# Antibody swaps against a STAS domain-containing protein

The target is a STAS domain-containing protein from Acetobacteraceae, possibly a single domain of it: MAEAVQGGSPLISLPQRLDTSAAAELKALLLEETGAAEGAVPLLDASEVDYVGGLCLQLLLASGLKVGPCSEKAAEAFALFGVQQQLLEAMDEKESRHDG

The starting antibody Fv, numbered sequentially along each chain: VH: QVQLTESGPGLVAPSQSLSITCTVSGFLLSHYSMHWVRQPPGKGLEWLVVIKHDDDKYYNSALKSRLSISKDNSKSQVFLKMNSLQTDDTAMYYCARMKVFDYWGQGTTLTVSS VL: DIELTQSPATLSVTPGDSVSLSCRASQSVGDSLHWYQQKSHESPRLLIKYVEYSMSGIPSRFSGSGSGTDFTLSINSVETEDFGMYFCQQTYSSPTTFGGGTKLEIK

Modelled complex:
């Protein structure tokens, strides 16, 4: 048995622009990662996201995955749509994010 | 499957210009930022420039006067130009996707020599 | 520009050894510190994002830790395929910069 030392959950890199035209790519990405996950549950990497449209937001919510690293623009979008508690990693436990 | 491929001239004389092309597949340039990074032989990595999904461009300030970047989303191509080449511009030139570079091309070698 | 200093410059080890590679930033970069592997004649490969998060397909023997200015990439039980160069990258401040690298080589 090879014991693994895990530093954190695997990250799924999201497209920088999550508009309607990215929805098919995002859906395929999320389905593949959700269906294949047997180890640590992955986190979404939204650190380079510049825009989140409504359709892609619904896909993120439907995935059941949490966001780890998160850009200011993505966090603002999540707050404006009232979904930050559903998407962001536990804010009361992980209080600060050191994203540039 | 994501692929990035650089193509360029290989050997150029000093004071001339470099033009290299990155051709991508497996994703749309309208959804991702693309970067150029270089690596002189036996040395580390130097970031050059980014073109974002919306065509915004940001340059390494040390090289800004000599660099330009553009893309053609419909052809899935990103273009780098570098002017006034000198021998210390000799390096491997990579295109890479996103700011934390999750995919890289194989690189194209530029040698600047008389 | 934020300077990243990697040490040691070279690590000579036998397969099966466990090693730690150091990256130190000239100022705090928060958690915006990432690790790459580059084997001879290959492009860099992203291993670890944001200090500790492994990319898909990266062996579990690779892990990252650290905070502020001091960061470590750990490799438990080095395998022959792990020999090569390792670079850290900061994305806290533009321009993004890389460390000078640590060469992991067979003893």
């Amino acid at each position: 048995m090879a014991e693994a030392v895990q530093g954190g959950s695997p990250l799924i890199s999201l497209p920088q622009r999550l508009d309607t035209s990215a929805a098919a790519e995002l859906k395929a990405l999320l389905l593949e990662e959700t269906g294949a996950a047997e180890g640590a549950v992955p986190l979404l990497d939204a650190s380079e996201v510049d825009y989140v449209g409504g359709l892609c937001l619904q896909l993120l919510l439907a995935s059941g995955l949490k966001v780890g690293p998160c850009s200011e623009k993505a966090a603002e979008a999540f707050a404006l749509f009232g979904v930050q508690q559903q998407l962001l990693e536990a804010m009361d436990e992980k209080e600060s994010r050191h994203d540039g | 499957q994501v692929q990035l491929t650089e193509s360029g001239p290989g050997l150029v004389a000093p004071s001339q210009s470099l033009s290299i092309t990155c051709t991508v597949s497996g994703f749309l340039l309208s959804h991702y930022s693309m970067h150029w990074v270089r690596q002189p032989p036996g040395k580390g990595l130097e970031w050059l420039v980014v073109i974002k999904h919306d065509d915004d461009k940001y340059y390494n300030s040390a090289l800004k006067s000599r660099l330009s970047i553009s893309k053609d989303n419909s052809k899935s191509q990103v273009f780098l130009k570098m002017n006034s080449l000198q021998t210390d511009d000799t390096a491997m030139y990579y295109c890479a996707r996103m700011k934390v570079f999750d995919y890289w091309g194989q690189g194209t070698t530029l040698t600047v020599s008389s | 520009d934020i300077e990243l200093t990697q040490s040691p410059a070279t690590l000579s080890v036998t397969p099966g050894d466990s090693v730690s590679l150091s990256c130190r930033a000239s100022q705090s970069v928060g958690d915006s510190l990432h690790w790459y592997q580059q084997k001879s004649h290959e492009s860099p490969r992203l291993l670890i994002k944001y200090v500790e998060y492994s990319m898909s397909g990266i062996p579990s023997r690779f892990s990252g830790s650290g905070s502020g200015t001091d960061f470590t990439l750990s490799i438990n039980s080095v395998e022959t395929e792990d020999f090569g160069m390792y670079f850290c990258q900061q994305t806290y401040s533009s321009p993004t910069t890389f460390g000078g690298g640590t060469k992991l080589e067979i003893k």

Every structure and outcome here comes from computed predictions of the interface, and no affinity is measured.

1. We begin with heavy-chain His53→Tyr + Met98→Lys and light-chain Ser32→Asp + Ser54→His. Predicted affinity is higher, and this mutant becomes the current lead. Where methionine only rests against target Glu48, Lys98 also hydrogen-bonds to target Ser13 and the Leu14 backbone. His54 turns glancing contacts into hydrogen bonds with the backbones of target Gly7 and Leu11. Tyr53 keeps the bond to target Asp50 but loses one to Gln16, and Asp32 makes no lasting contact. The added bonds plausibly help, but the pose shifts too, and no swap is isolated.

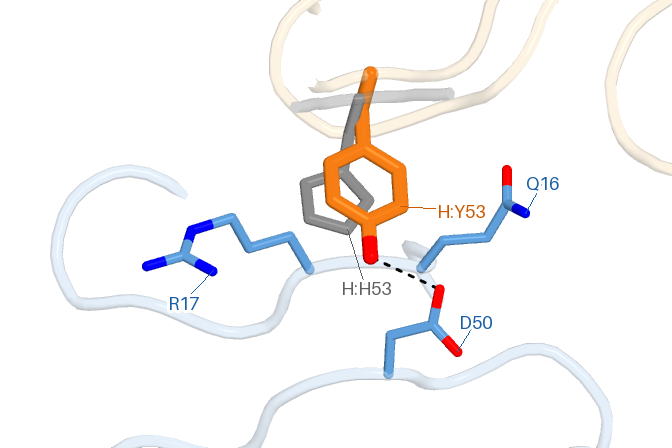
Heavy-chain His53→Tyr beside target Gln16, Arg17 and Asp50, with the old side chain gray, the new one orange and the target's residues blue. Dashes in these pictures mark polar contacts in a single prediction; the discussion ignores those that don't recur across predictions.

2. Next comes heavy-chain Phe27→Leu + Arg97→Ser + Lys99→Leu with light-chain Lys49→Thr. The predicted effect is strongly negative, so we keep the lead. Framework residue Lys49 lies against target Leu11 and forms a salt bridge with Asp45, which short, uncharged threonine cannot replace. Heavy-chain Tyr32 also lets go of target Glu25. The lost bridge is a likely cause, though the heavy-chain swaps may contribute despite changing few contacts themselves.

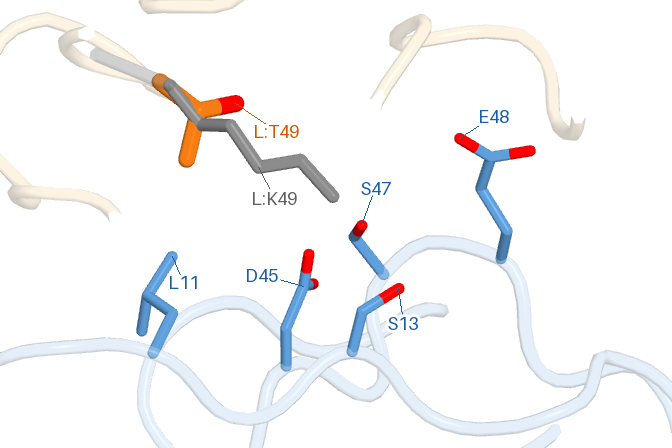
Light-chain Lys49→Thr near target Leu11, Asp45 and Glu48.

3. Heavy-chain Tyr32→Gly + Tyr53→Met with light-chain Tyr50→Arg + Tyr53→Phe leaves predicted affinity about the same, and is set aside. Hydrogen bonds from the tyrosines to target Glu25, Asp50 and Ser47 disappear, while light-chain Phe53 still covers target Leu11 and Pro69. A new salt bridge from heavy-chain Arg97 to target Glu25 may offset the losses.

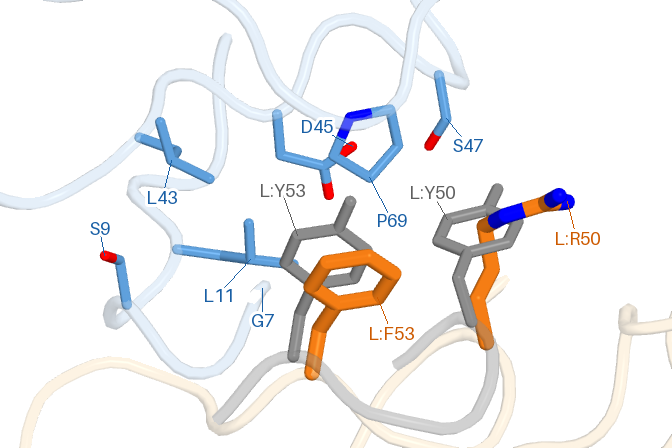
Light-chain Tyr50→Arg + Tyr53→Phe with target Leu11, Leu43, Ser47 and Pro69.

4. Light-chain Glu52→Lys has essentially no predicted effect, and the lead stands. This CDR-L2 glutamate only grazes target Gly7, and lysine finds no steady partner, so the charge reversal seems to disturb little.

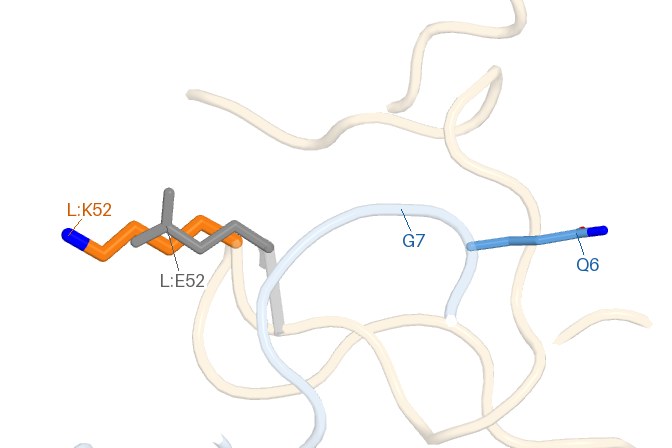
Light-chain Glu52→Lys near target Gln6 and Gly7.

5. Heavy-chain Tyr58→Ser is expected neither to help nor to hurt. Neither residue at this CDR-H2 position engages the target, and we stay with the current lead.

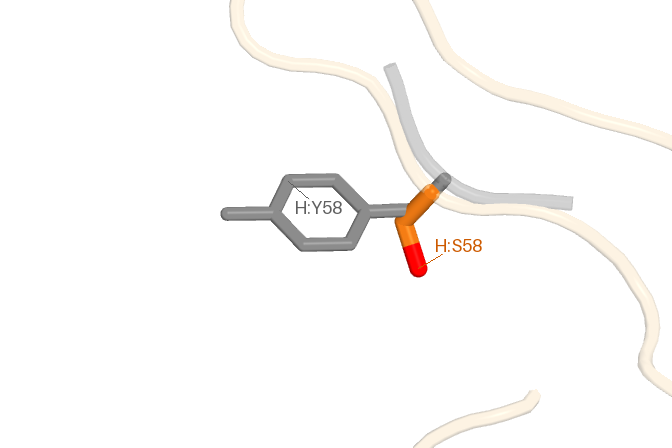
Heavy-chain Tyr58→Ser, with no target residue close enough to draw.

6. Heavy-chain Leu28→Ser is expected to enhance affinity, and we carry it forward. Leucine has no stable contact from this spot in CDR-H1, and serine just brushes target Glu25, while heavy-chain Tyr32 loses its packing there. A small polar residue may suit this edge, but the contacts do not explain the gain.

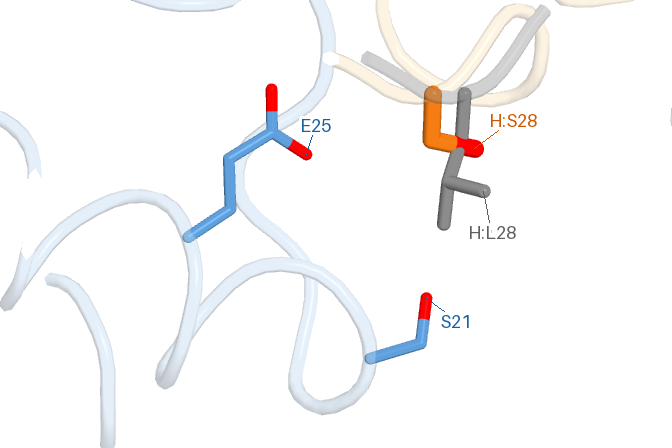
Heavy-chain Leu28→Ser beside target Ser21 and Glu25.

7. Now take heavy-chain Tyr32→Lys + Tyr53→Thr + Asp102→Asn with light-chain Tyr53→Lys. Predicted affinity is far lower, and the mutant is dropped. It cannot be placed reliably on the target, so only the old contacts guide us. The heavy-chain rings cover target Leu14 through Arg17, the light-chain ring covers target Leu11, Leu43 and Pro69, and Asp102 hydrogen-bonds to target Ser13. Replacing three aromatics with polar or charged residues probably removes too much packing.

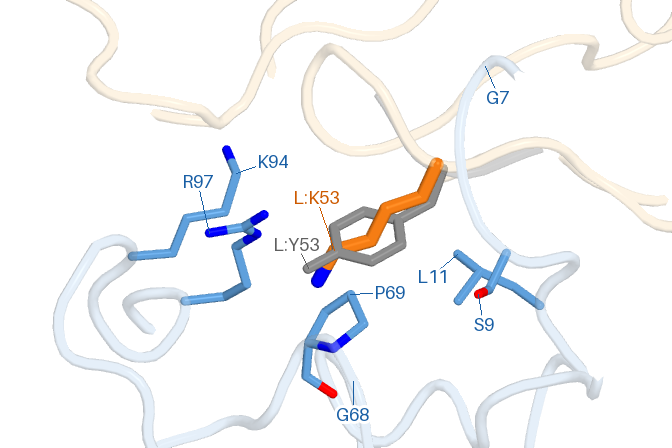
Light-chain Tyr53→Lys, laid onto the earlier design's pose, near target Leu11, Gly68 and Pro69.

8. Heavy-chain Tyr58→Ser returns, now alongside Ser28, and predicted affinity holds level. The position still makes no contact, although light-chain His54 loses its backbone bond to target Leu11. The lead is unchanged.

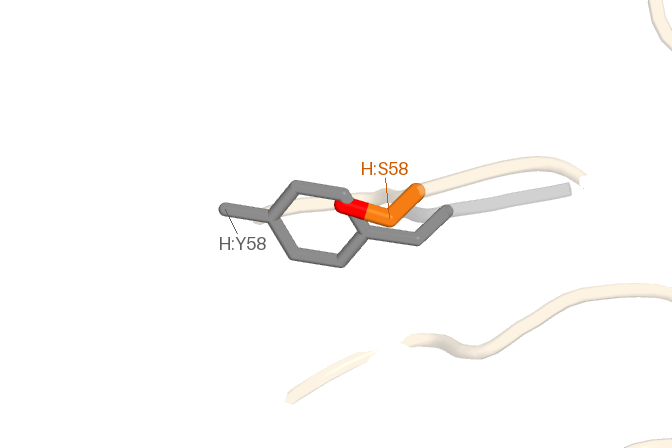
Heavy-chain Tyr58→Ser, without any target residue in drawing range.

9. Heavy-chain Phe27→Ile with light-chain Tyr50→Leu + Tyr53→Ile + Tyr92→Ile is expected to hurt badly, and is discarded. Leu50 loses the hydrogen bond to target Ser47, Ile53 gives up target Leu11 and Leu43, and Ile92 no longer reaches target His98. The pose shifts, and heavy-chain Ser33 loses a bond to target Gln16. Branched side chains seem poor substitutes for these rings, though we cannot say which matters most.

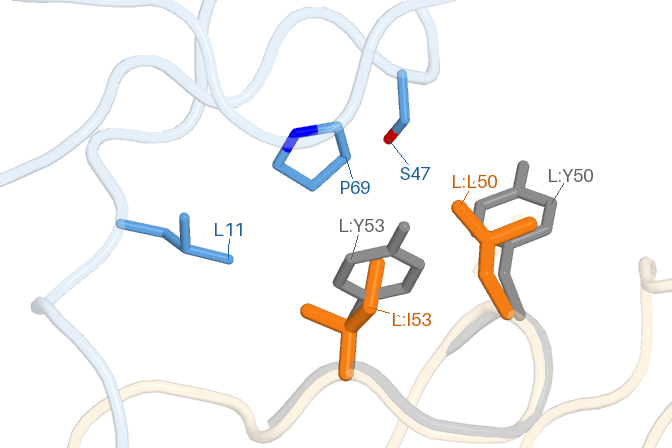
Light-chain Tyr50→Leu + Tyr53→Ile near target Leu11, Ser47 and Pro69, with the old binder laid onto the new pose.

10. For light-chain Asp31→Glu, the predicted effect is negligible, so the lead remains. The CDR-L1 aspartate only skims target Lys94 and Arg97, and the longer glutamate holds neither.

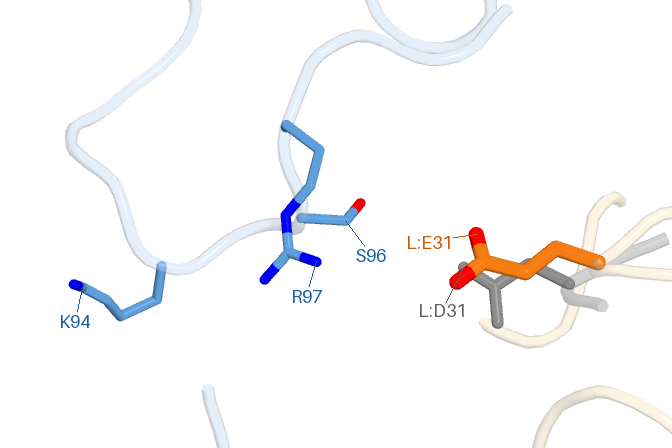
Light-chain Asp31→Glu with target Lys94, Ser96 and Arg97.

11. Heavy-chain Ser30→Tyr + Tyr32→Gly + Ser33→Thr with light-chain Ser56→Met is expected to reduce affinity sharply, and we leave it behind. Gly32 gives up packing against target Leu14 and Pro15, and Tyr30 finds no partner. Thr33 keeps both bonds to target Gln16, while Met56 gains contact with target Pro10 and Ala37. The missing ring is a suspect, but mutant 3 tolerates the same glycine, so its cost may depend on the surrounding residues.

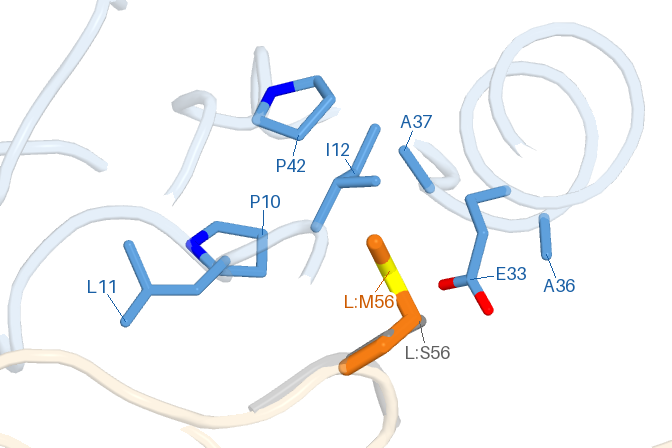
Light-chain Ser56→Met near target Pro10, Leu11, Glu33 and Ala37.

12. With heavy-chain Tyr58→Ser and light-chain Asp31→Glu + Tyr50→Gly + Glu52→Lys, the predicted effect is positive, and all four enter the current lead. Gly50 abandons the ring's contacts with target Ser47, Pro69 and Arg97, and Lys52 loses a salt bridge that glutamate by now makes with target Lys94. But neighboring light-chain Lys49 gains a hydrogen bond to target Ser47 and a salt bridge with Glu48, and light-chain Met55 settles against target Leu11. Removing the ring may give Lys49 room. The other three swaps are each neutral in earlier mutants, which fits that reading, but Gly50 is never tested alone.

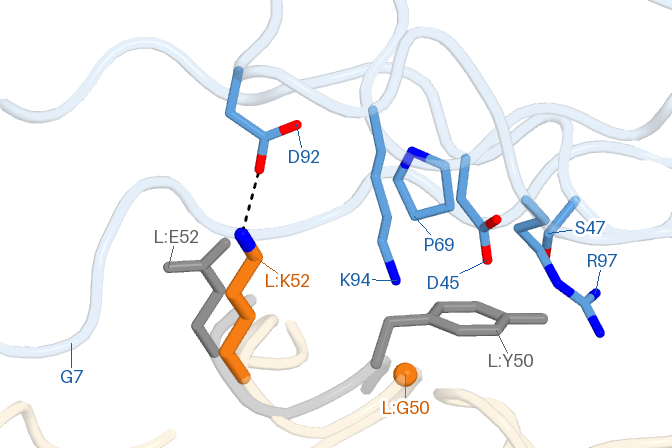
Light-chain Tyr50→Gly + Glu52→Lys with target Asp45, Ser47, Pro69 and Lys94.

13. Heavy-chain Phe27→Tyr + Arg97→Asn with light-chain His54→Val + Ser56→Val gives much lower predicted affinity, and is not kept. Val54 preserves the backbone pairing with target Leu11 but cannot make histidine's side-chain bond to Gly7. Val56 adds packing around target Pro10, Tyr27 remains marginal, and Asn97 loses a faint contact with target Ser13. The lost bond may matter, as may changes in heavy-chain loop shape that the contacts do not reveal.

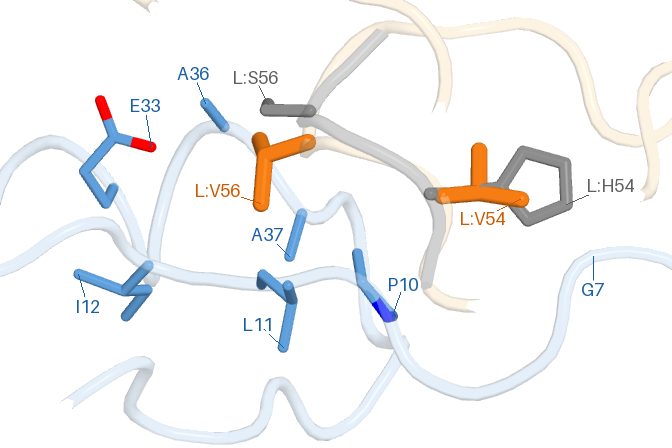
Light-chain His54→Val + Ser56→Val beside target Gly7, Pro10, Leu11 and Ala36.

14. Light-chain Asp32→Asn makes little difference to predicted affinity, and the lead holds. Neither residue has a lasting target contact, so the charge appears dispensable.

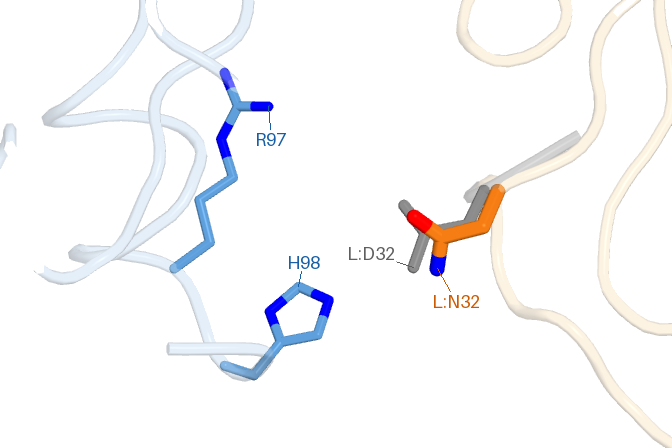
Light-chain Asp32→Asn near target Arg97 and His98.

15. Heavy-chain Ser33→Leu is expected to reduce affinity, so serine stays. The backbone bond to target Gln16 survives, but leucine replaces the hydroxyl's hydrogen bond with simple packing. This single swap suggests that the glutamine prefers a small polar partner.

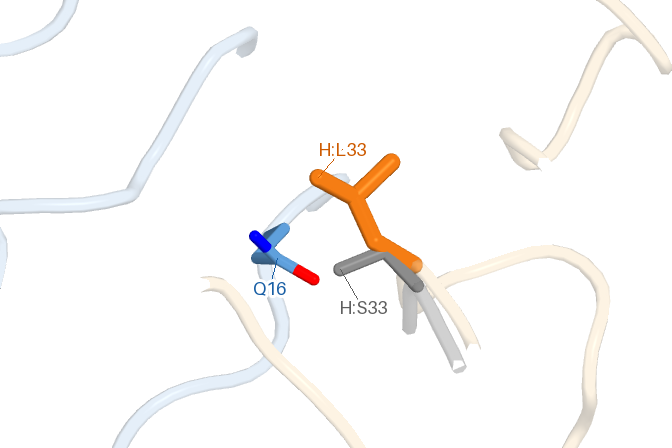
Heavy-chain Ser33→Leu beside target Gln16.

The best design overall is mutant 12, which includes the swaps of mutants 1 and 6 and has far higher predicted affinity than the start: VH: QVQLTESGPGLVAPSQSLSITCTVSGFSLSHYSMHWVRQPPGKGLEWLVVIKYDDDKSYNSALKSRLSISKDNSKSQVFLKMNSLQTDDTAMYYCARKKVFDYWGQGTTLTVSS VL: DIELTQSPATLSVTPGDSVSLSCRASQSVGEDLHWYQQKSHESPRLLIKGVKYHMSGIPSRFSGSGSGTDFTLSINSVETEDFGMYFCQQTYSSPTTFGGGTKLEIK

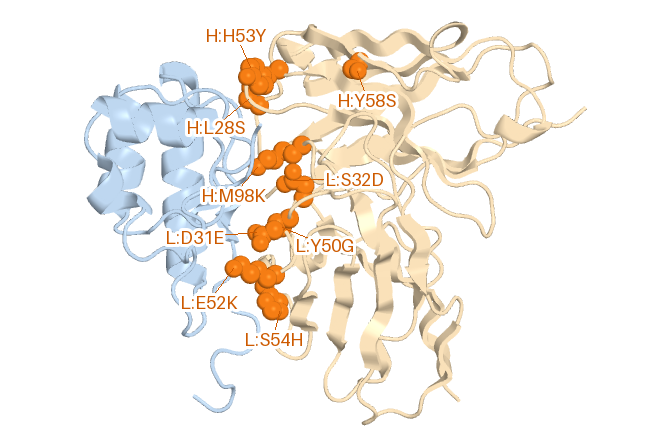
The whole final complex, with the target pale blue, the binder pale orange and side chains that differ from the start as orange spheres.

So what does this target want? The predictions favor a heavy chain that follows target Ser13 through Arg17 with hydrogen bonds, using the His31 backbone, a small hydroxyl at 33, a long lysine at 98 and Asp102. Heavy-chain Tyr32 and Tyr53 add packing, Lys52 pairs with target Asp50, and the backbone of heavy-chain 99 and 100 holds target Glu48. Serine is favored over leucine at heavy-chain 28.

On the light chain, they favor Lys49 reaching target Asp45 and Glu48, probably helped by glycine next door. They also favor an aromatic ring at light-chain 53 over target Leu11 and Pro69, and a hydrogen-bond donor at light-chain 54 for target Gly7.

The predictions argue against leucine at heavy-chain 33. More tentatively, since these swaps only appear in combination, they discourage removing light-chain Lys49, putting a nonaromatic residue at light-chain 53, making light-chain 56 hydrophobic, or replacing heavy-chain Phe27 or Arg97, even though those two hardly meet the target.